# Reading mutations in a minibinder against a STAS/SEC14 domain protein

The target is a STAS/SEC14 domain-containing protein from Chloroflexota, possibly a single domain of it: MTHSLEKRPDGFLYSRFVGTIDEAAIEEFKANVAVYLPEATPDSPLHFIADASDEGSWEFGARQAFTKYFDDQRLGHVAVISASRFTRVVSTFMVKATGRGDTVRFFETEQEAVAWLQQSTQ

The starting design is a 91-residue minibinder: NKSNKNTRKVLYLLFKAIVKQFGIPMSEKQIRKRFKKVMEDLGEDAEILEKNVEKALKKMEKKLKKLGGDDIPIDALLEELFALLEELAAQ

This is the structural model for those sequences.
């Protein structure tokens, strides 16, 4: 299995997709998140560090399904780690167009991602 | 610059399409305000976005000529543009 979700010691969930992201990958992600949903509420949602360093392309249906899934109020902030400045800029543009710029952000390093989550959610 | 002006128009159309795709009810005036704010916030990074859009448009132009149609549905064009931008950004 090349996609993963793990709970970090600090309580943030660490997710990683590898290669092409299709709708099956999103269904797997949802199933993995379901393990942690009993501990989440709208007042204390799950927050994510998403390691995108080994991602390829996202199929349109996958992106749509993933975005809709995060309408769930038990799901909170997502800090995405991506090494490519080009990727971060394009993704930021898209995320801000959807109105999610306050809860989804892109960073070069895990340290930056963790710091932002701590500042924004704690 | 005429090239930047065309690319900026395409970026606005893409932005508006993304807003409409995710079901956020907004007036054209509100969409334009949000677009301006996002482009201002990007600052110098806006050039990176414009260059990626320009590359994507060149690839789309080749595909459109290969298909031979001027009657391609707007939904299909936006889907193709999204895919090309993500592909370019992943490299």
């Amino acid at each position: 299995m090349t996609h993963s979700l793990e709970k970090r010691p600090d309580g943030f969930l660490y997710s990683r997709f590898v290669g092409t992201i299709d709708e099956a990958a999103i269904e797997e992600f949802k199933a993995n998140v379901a393990v942690y949903l009993p501990e989440a509420t709208p007042d204390s949602p799950l927050h994510f560090i998403a390691d995108a360093s080994d991602e390829g392309s996202w199929e349109f249906g996958a992106r749509q399904a993933f975005t809709k899934y995060f309408d769930d109020q038990r799901l909170g902030h997502v800090a995405v780690i991506s090494a490519s400045r080009f990727t971060r800029v394009v993704s930021t543009f898209m995320v801000k167009a959807t109105g999610r710029g306050d809860t989804v952000r892109f960073f070069e390093t895990e340290q930056e991602a963790v710091a932002w989550l701590q500042q924004s959610t704690q | 610059n005429k090239s930047n002006k065309n690319t900026r128009k395409v970026l606005y159309l893409l932005f508006k399409a993304i807003v409409k795709q995710f079901g956020i009810p907004m007036s054209e005036k509100q969409i334009r305000k949000r677009f301006k704010k996002v482009m201002e916030d990007l600052g110098e990074d806006a050039e990176i976005l414009e260059k990626n859009v320009e590359k994507a448009l060149k690839k789309m132009e080749k595909k459109l000529k290969k298909l031979g149609g001027d009657d391609i549905p707007i939904d299909a064009l936006l889907e193709e543009l999204f895919a090309l931008l993500e592909e370019l950004a992943a490299q």

The site is largely helical. Target residues Phe60, Phe86, Val89, Val90, Phe93, Met94 and Ala97 offer a nonpolar surface, while Arg63, Arg85 and Lys96 add positive charge. All structures and binding effects described here are computed, not measured. Each candidate is made from the current lead, the best design so far, and compared with it.

## p.Ile18Arg and p.Glu86Arg

Q: What is the binding consequence of these two mutations?

A: Reduced binding is predicted. In binder helix 1, Arg18 keeps isoleucine's contacts with target Met94 and Ala97 and adds Thr98, but brings a charge to a nonpolar patch. In helix 4, Arg86 replaces a salt bridge to target Arg63 with a like charge nearby. Either could be costly, and the starting design remains the lead.

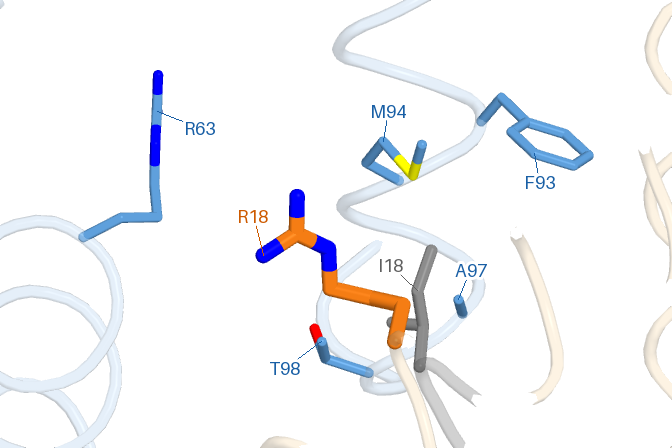
Binder p.Ile18Arg, old side chain gray and new orange, with target residues including Met94, Ala97 and Thr98 in blue. These views use one predicted model apiece and draw its polar contacts as dashes; only those that persist from model to model count as bonds in the text.

## p.Thr7Phe, p.Gln30Glu, p.Asp41Ser and p.Ile48Leu

Q: What is the expected binding outcome of this set?

A: Probably diminished binding. Binder Ser41 cannot keep aspartate's salt bridge to target Lys96, and Leu48 only grazes target Phe86, where isoleucine rested against both Arg85 and Phe86. These losses are the likelier causes, since binder positions 7 and 30 make no lasting contact before or after. The candidate is dropped.

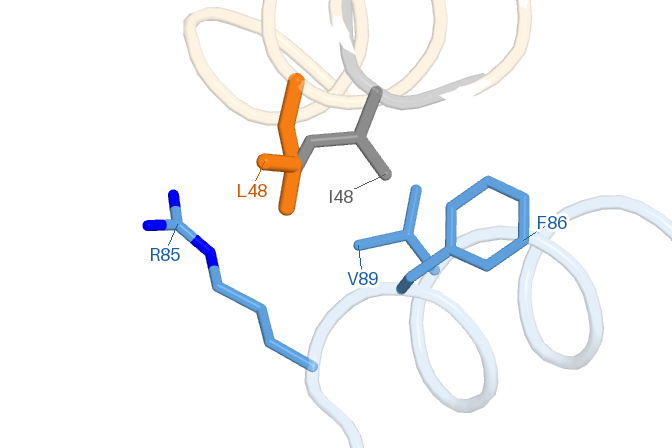
Binder p.Ile48Leu with target Arg85, Phe86 and Val89.

## p.Asp45Gln, p.Leu49Ile, p.Glu79Tyr and p.Glu86Arg

Q: Plainly, do these mutations help or harm binding?

A: They harm it, in the prediction. Binder Gln45 and Arg86 give up the salt bridges to target Arg85 and Arg63, although Arg86 finds the backbone of target Gly56. Binder Ile49 adds contact with target Val89, and Tyr79 settles against target Phe60. The lost charge pairs may outweigh this extra packing. Nothing is kept.

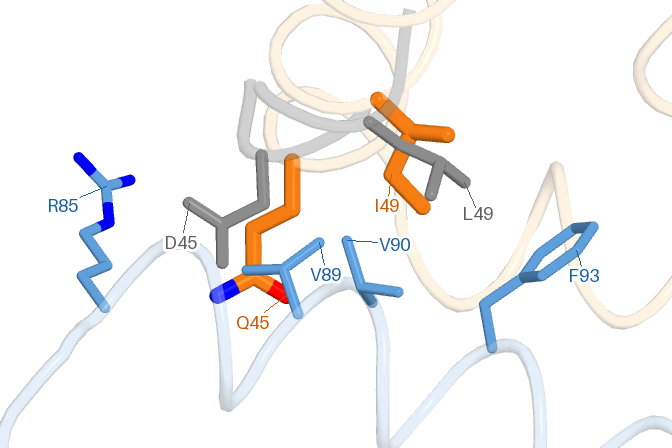
Binder p.Leu49Ile and p.Asp45Gln with target Arg85, Val89, Val90 and Phe93.

## p.Arg34Phe and p.Phe82Ala

Q: Does this pair strengthen binding to the target?

A: No, predicted binding stays about the same. In binder helix 2, Phe34 trades a hydrogen bond to the backbone of target Ala97 for packing against Lys96, which loses its salt bridge to binder Asp41. Binder Ala82 surrenders most of the ring's contact with target Phe60 and Met94. New contacts, such as binder Ile18 against target Phe60, may compensate. The current lead stands.

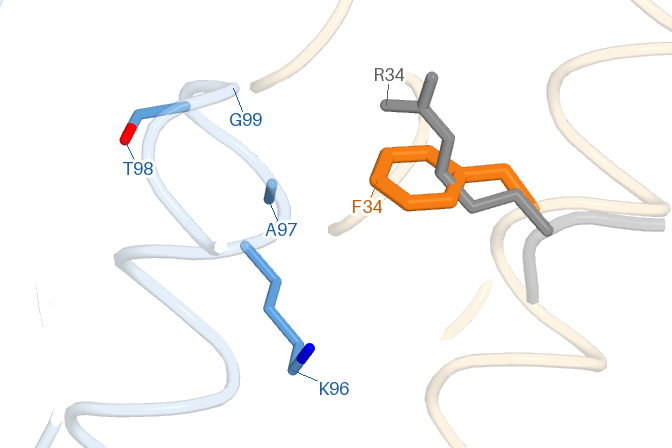
Binder p.Arg34Phe with target Lys96, Ala97, Thr98 and Gly99.

## p.Leu49Arg and p.Glu79Ile

Q: Following these mutations, how does the candidate compare with the current lead?

A: It is predicted to bind far worse. No reliable bound arrangement emerges, so only the old contacts offer clues. Binder Leu49, in helix 3, sits against target Val90 and Phe93, where burying arginine would probably be expensive. Binder Glu79 only brushes target Phe60, making it the lesser suspect. Both mutations are discarded.

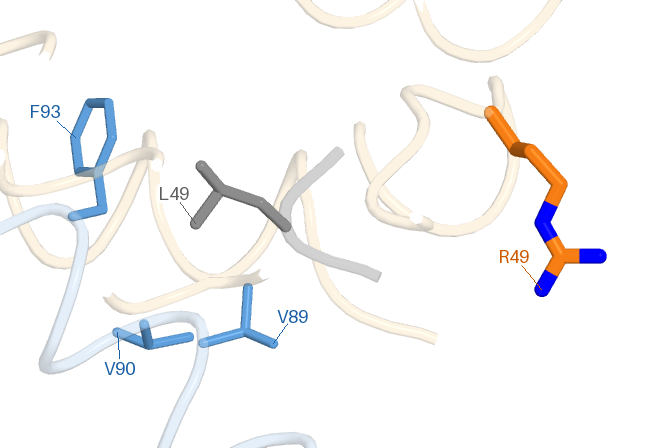
Binder p.Leu49Arg, laid onto the earlier design's pose, with target Val89, Val90 and Phe93.

## p.Phe15Leu and p.Phe82Tyr

Q: In summary, what does this pair do to binding?

A: Enhanced binding is predicted. Binder Leu15 touches target Phe93 and Ala97, as phenylalanine did. Binder Tyr82 keeps a ring against target Phe60 and Met94 while adding hydrogen bonds to Arg63 and the Trp58 backbone. A hydroxyl plausibly suits this border between nonpolar and polar groups, though neither mutation is tested alone. Both are carried forward.

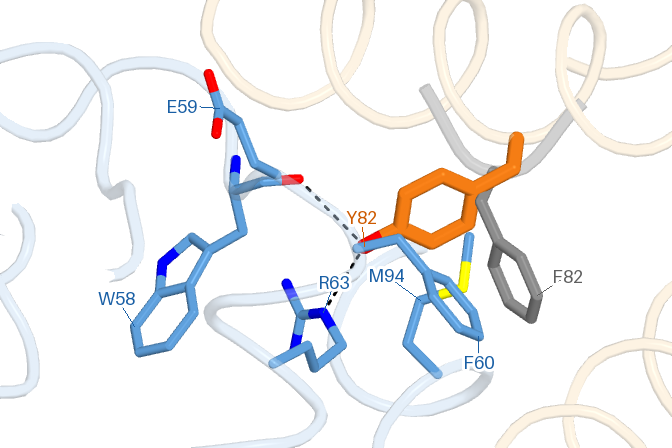
Binder p.Phe82Tyr with target Trp58, Phe60, Arg63 and Met94.

## p.Arg34Tyr, p.Leu42Ala, p.Leu85Phe and p.Gln91Arg

Q: What binding outcome is expected from these mutations?

A: Probably greatly diminished binding, with no trustworthy placement on the target. In the current lead, binder Arg34 bonds to the backbone of target Ala97, while Leu42 and Leu85 meet target Thr92 and Met94, respectively. Binder Gln91 has no stable partner. Shrinking one leucine and enlarging the other may spoil the fit, but the cause is unresolved. The lead is unchanged.

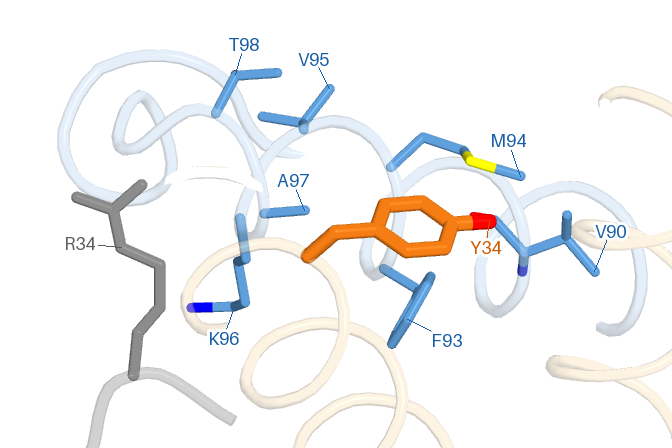
Binder p.Arg34Tyr, superimposed on the earlier pose, with target residues including Lys96, Ala97 and Thr98.

## p.Leu15Phe and p.Phe22Arg

Q: Does this combination help or harm binding?

A: It harms predicted binding severely. Restoring binder Phe15 preserves contact with target Phe93 and Ala97. Binder Arg22, however, loses the ring's contacts with target Phe60, Arg63 and Gln64. It gains a salt bridge to target Asp71 but also approaches the positive Arg100. Position 22 seems the likelier problem, and neither mutation is retained.

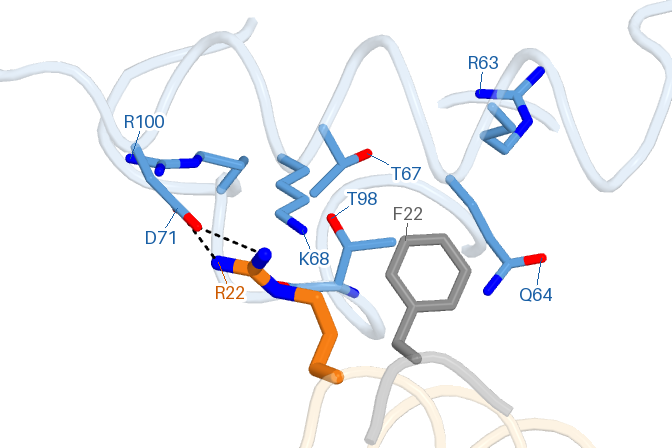
Binder p.Phe22Arg with target residues including Thr67, Asp71, Thr98 and Arg100.

## p.Leu49Tyr and p.Glu86Lys

Q: Do these mutations strengthen binding?

A: No, modelled binding gets much weaker, and the new contacts cannot be assigned with confidence. Tyrosine may be too bulky or polar for binder Leu49's place against target Val90 and Phe93. Lysine reverses the charge of binder Glu86, which pairs with target Arg63 and bonds to the Trp58 backbone. The current lead stays.

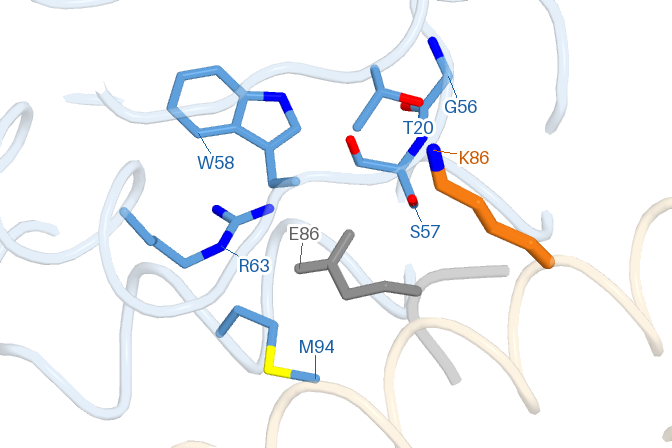
Binder p.Glu86Lys, overlaid on the earlier pose, with target residues including Trp58 and Arg63.

## p.Asp41Glu and p.Asn52Leu

Q: With this pair, how does binding compare with that of the current lead?

A: The candidate is predicted to bind better. Binder Glu41 keeps the salt bridge to target Lys96 with a longer side chain. Binder Leu52 lightly touches target Phe86, as asparagine did, and now Val90 too. Elsewhere, binder Ile18 regains target Met94. Easier reach and a less polar edge might help, though these modest changes do not clearly explain the gain. Both mutations join the lead.

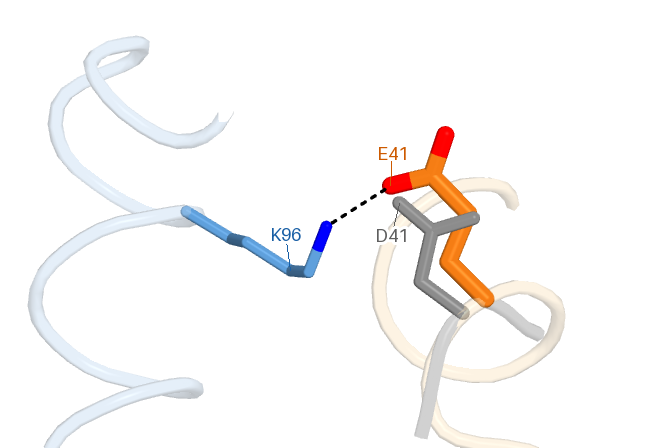
Binder p.Asp41Glu with target Lys96.

## p.Leu64Ile and p.Asp70Asn

Q: What consequence do these mutations have for binding?

A: Essentially unaltered binding is predicted. Binder position 64, in helix 3, and position 70, in a loop, have no persistent target contact in either form. Conservative changes away from the interface plausibly matter little. Neither is adopted here.

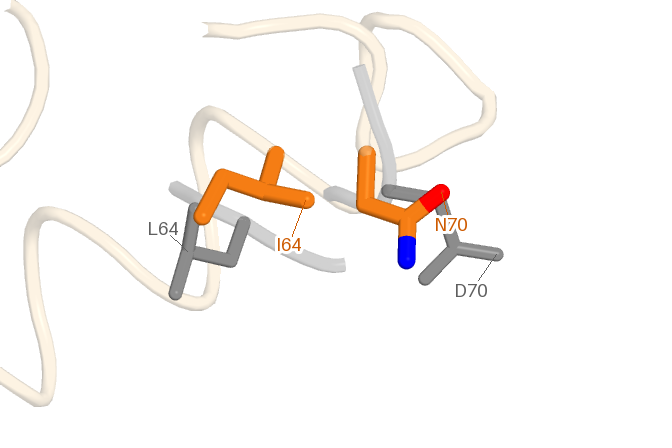
Binder p.Leu64Ile and p.Asp70Asn, with no target residue close enough to draw.

## p.Asp70Asn and p.Glu80Lys

Q: What is the expected outcome for this candidate?

A: Probably unchanged binding. Neither binder position engages the target steadily, before or after, which may be why a charge reversal at position 80 in helix 4 is tolerated. Binder Glu86 recovers its contacts with target Trp58, without evident benefit. The current lead is retained.

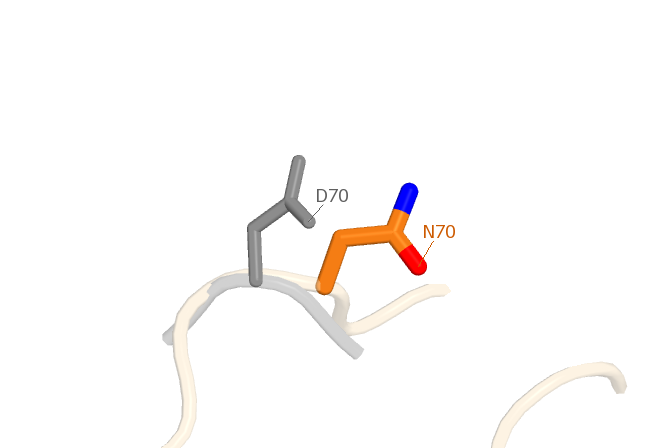
Binder p.Asp70Asn, with no target residue near enough to show.

## p.Val38Pro and p.Ala89Val

Q: Put simply, does this pair help or harm?

A: It greatly harms predicted binding, leaving no dependable model of the complex. Binder Val38 lies against target Phe93 and Lys96, and proline could disrupt helix 2 there. Binder Ala89 nestles against target Phe86 and Val90, with backbone hydrogen bonds to Ser84 and Thr87, so valine could crowd a close approach. Both mutations are dropped.

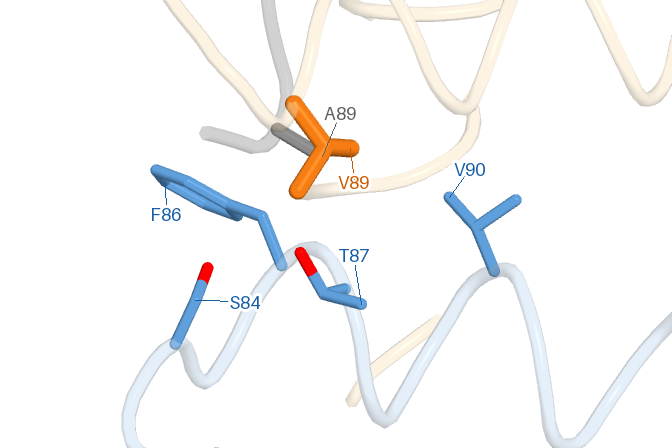
Binder p.Ala89Val with target Ser84, Phe86, Thr87 and Val90.

## p.Ile18Asn, p.Phe22Leu, p.Leu49Phe and p.Glu86Tyr

Q: Does this set strengthen the binder's hold on the target?

A: No, computed binding becomes far weaker. Polar binder Asn18 loses isoleucine's packing against target Phe93, Met94 and Ala97, and Leu22 no longer reaches target Phe60 or Arg63. Binder Tyr86 exchanges the salt bridge to target Arg63 for contact with Val90, while binder Phe49 keeps leucine's partners. Several losses probably add up, and the candidate is set aside.

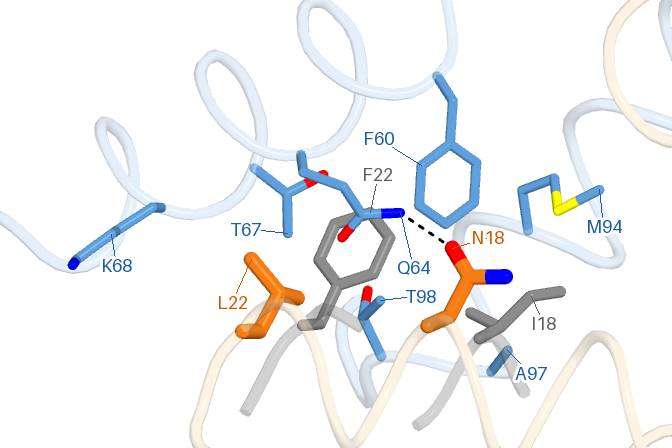
Binder p.Phe22Leu and p.Ile18Asn with target residues including Phe60, Thr67, Met94 and Ala97.

## p.Phe22Arg, p.Glu41Val, p.Tyr82Ser and p.Ala89Lys

Q: After these mutations, how does the candidate compare with the current lead?

A: It is expected to bind far worse. Binder Arg22 keeps only target Thr98 among the ring's partners and sits near the like charge of Arg100. Binder Val41 cannot form the salt bridge to target Lys96, and Ser82 loses tyrosine's packing against target Arg63, Val90 and Met94. Binder Lys89 swaps alanine's contacts for a bond to the backbone of target Glu55. These effects cannot be separated, and nothing is carried forward.

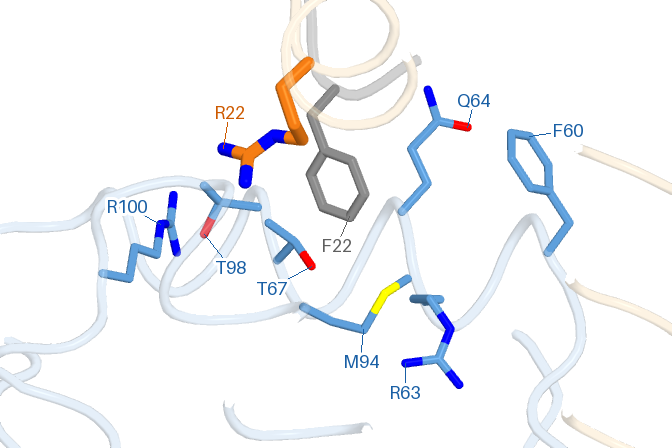
Binder p.Phe22Arg with target residues including Phe60, Thr98 and Arg100.

## p.Thr7Asp, p.Asp70Asn, p.Glu80Lys and p.Leu85Met

Q: What is the overall effect of this set on binding?

A: Enhanced binding is predicted, though the contacts do not readily explain it. Binder positions 7, 70 and 80 still lack stable partners, and Met85 skims target Val90 as leucine did. Binder Tyr82 gains a hydrogen bond to the backbone of target Val90, while Ala89 loses contact with target Thr87 and Val90. Since p.Asp70Asn with p.Glu80Lys made little difference earlier, p.Thr7Asp or p.Leu85Met probably contributes. All four are kept.

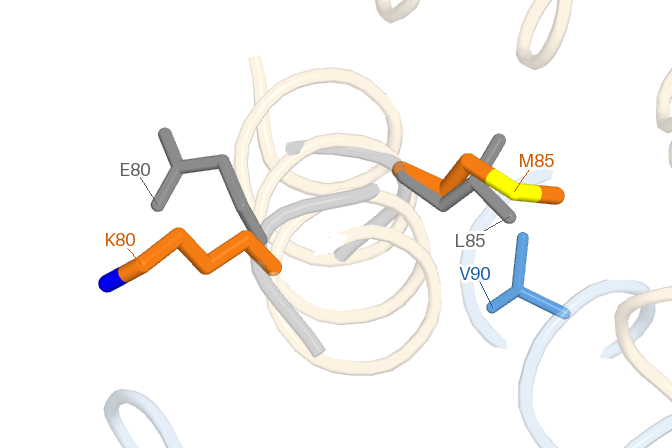
Binder p.Leu85Met and p.Glu80Lys with target Val90.

## What this target wants from a binder

The best design carries p.Thr7Asp, p.Phe15Leu, p.Asp41Glu, p.Asn52Leu, p.Asp70Asn, p.Glu80Lys, p.Phe82Tyr and p.Leu85Met. Its interface is confidently modelled, and it is predicted to bind far better than the start.

Its sequence is: NKSNKNDRKVLYLLLKAIVKQFGIPMSEKQIRKRFKKVMEELGEDAEILEKLVEKALKKMEKKLKKLGGNDIPIDALLEKLYALMEELAAQ

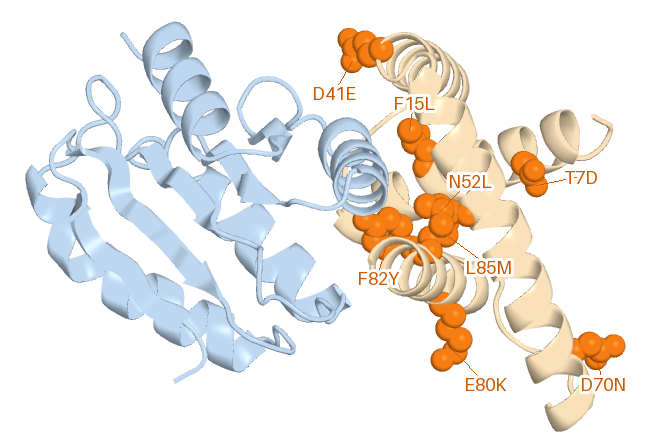
The final complex, target pale blue and binder pale orange, with side chains that differ from the start as orange spheres.

The predictions favor aliphatic side chains over the target's nonpolar surface. Binder Leu11, Leu14, Leu15, Ile18, Val38 and Leu49 gather around target Phe93, while Ile48 and Leu52 meet target Phe86. They also favor an aromatic ring at binder position 22, spanning target Phe60, Thr67 and Thr98, and a small residue at binder position 89. Binder Tyr82 appears useful beside target Val90 and Met94, although its hydrogen bonds vary between models and alanine is tolerated there in one combination.

Acidic residues are favored at binder positions 41, 45 and 86, facing target Lys96, Arg85 and Arg63, respectively. Every candidate that removes one of these acids has weaker predicted binding.

Because the mutations come in groups, advice on any single position is an inference. On the binder, the predictions argue against losing those acids, placing polar or charged residues at 18, replacing Phe22 or Leu49, enlarging Ala89, and putting proline into helix 2.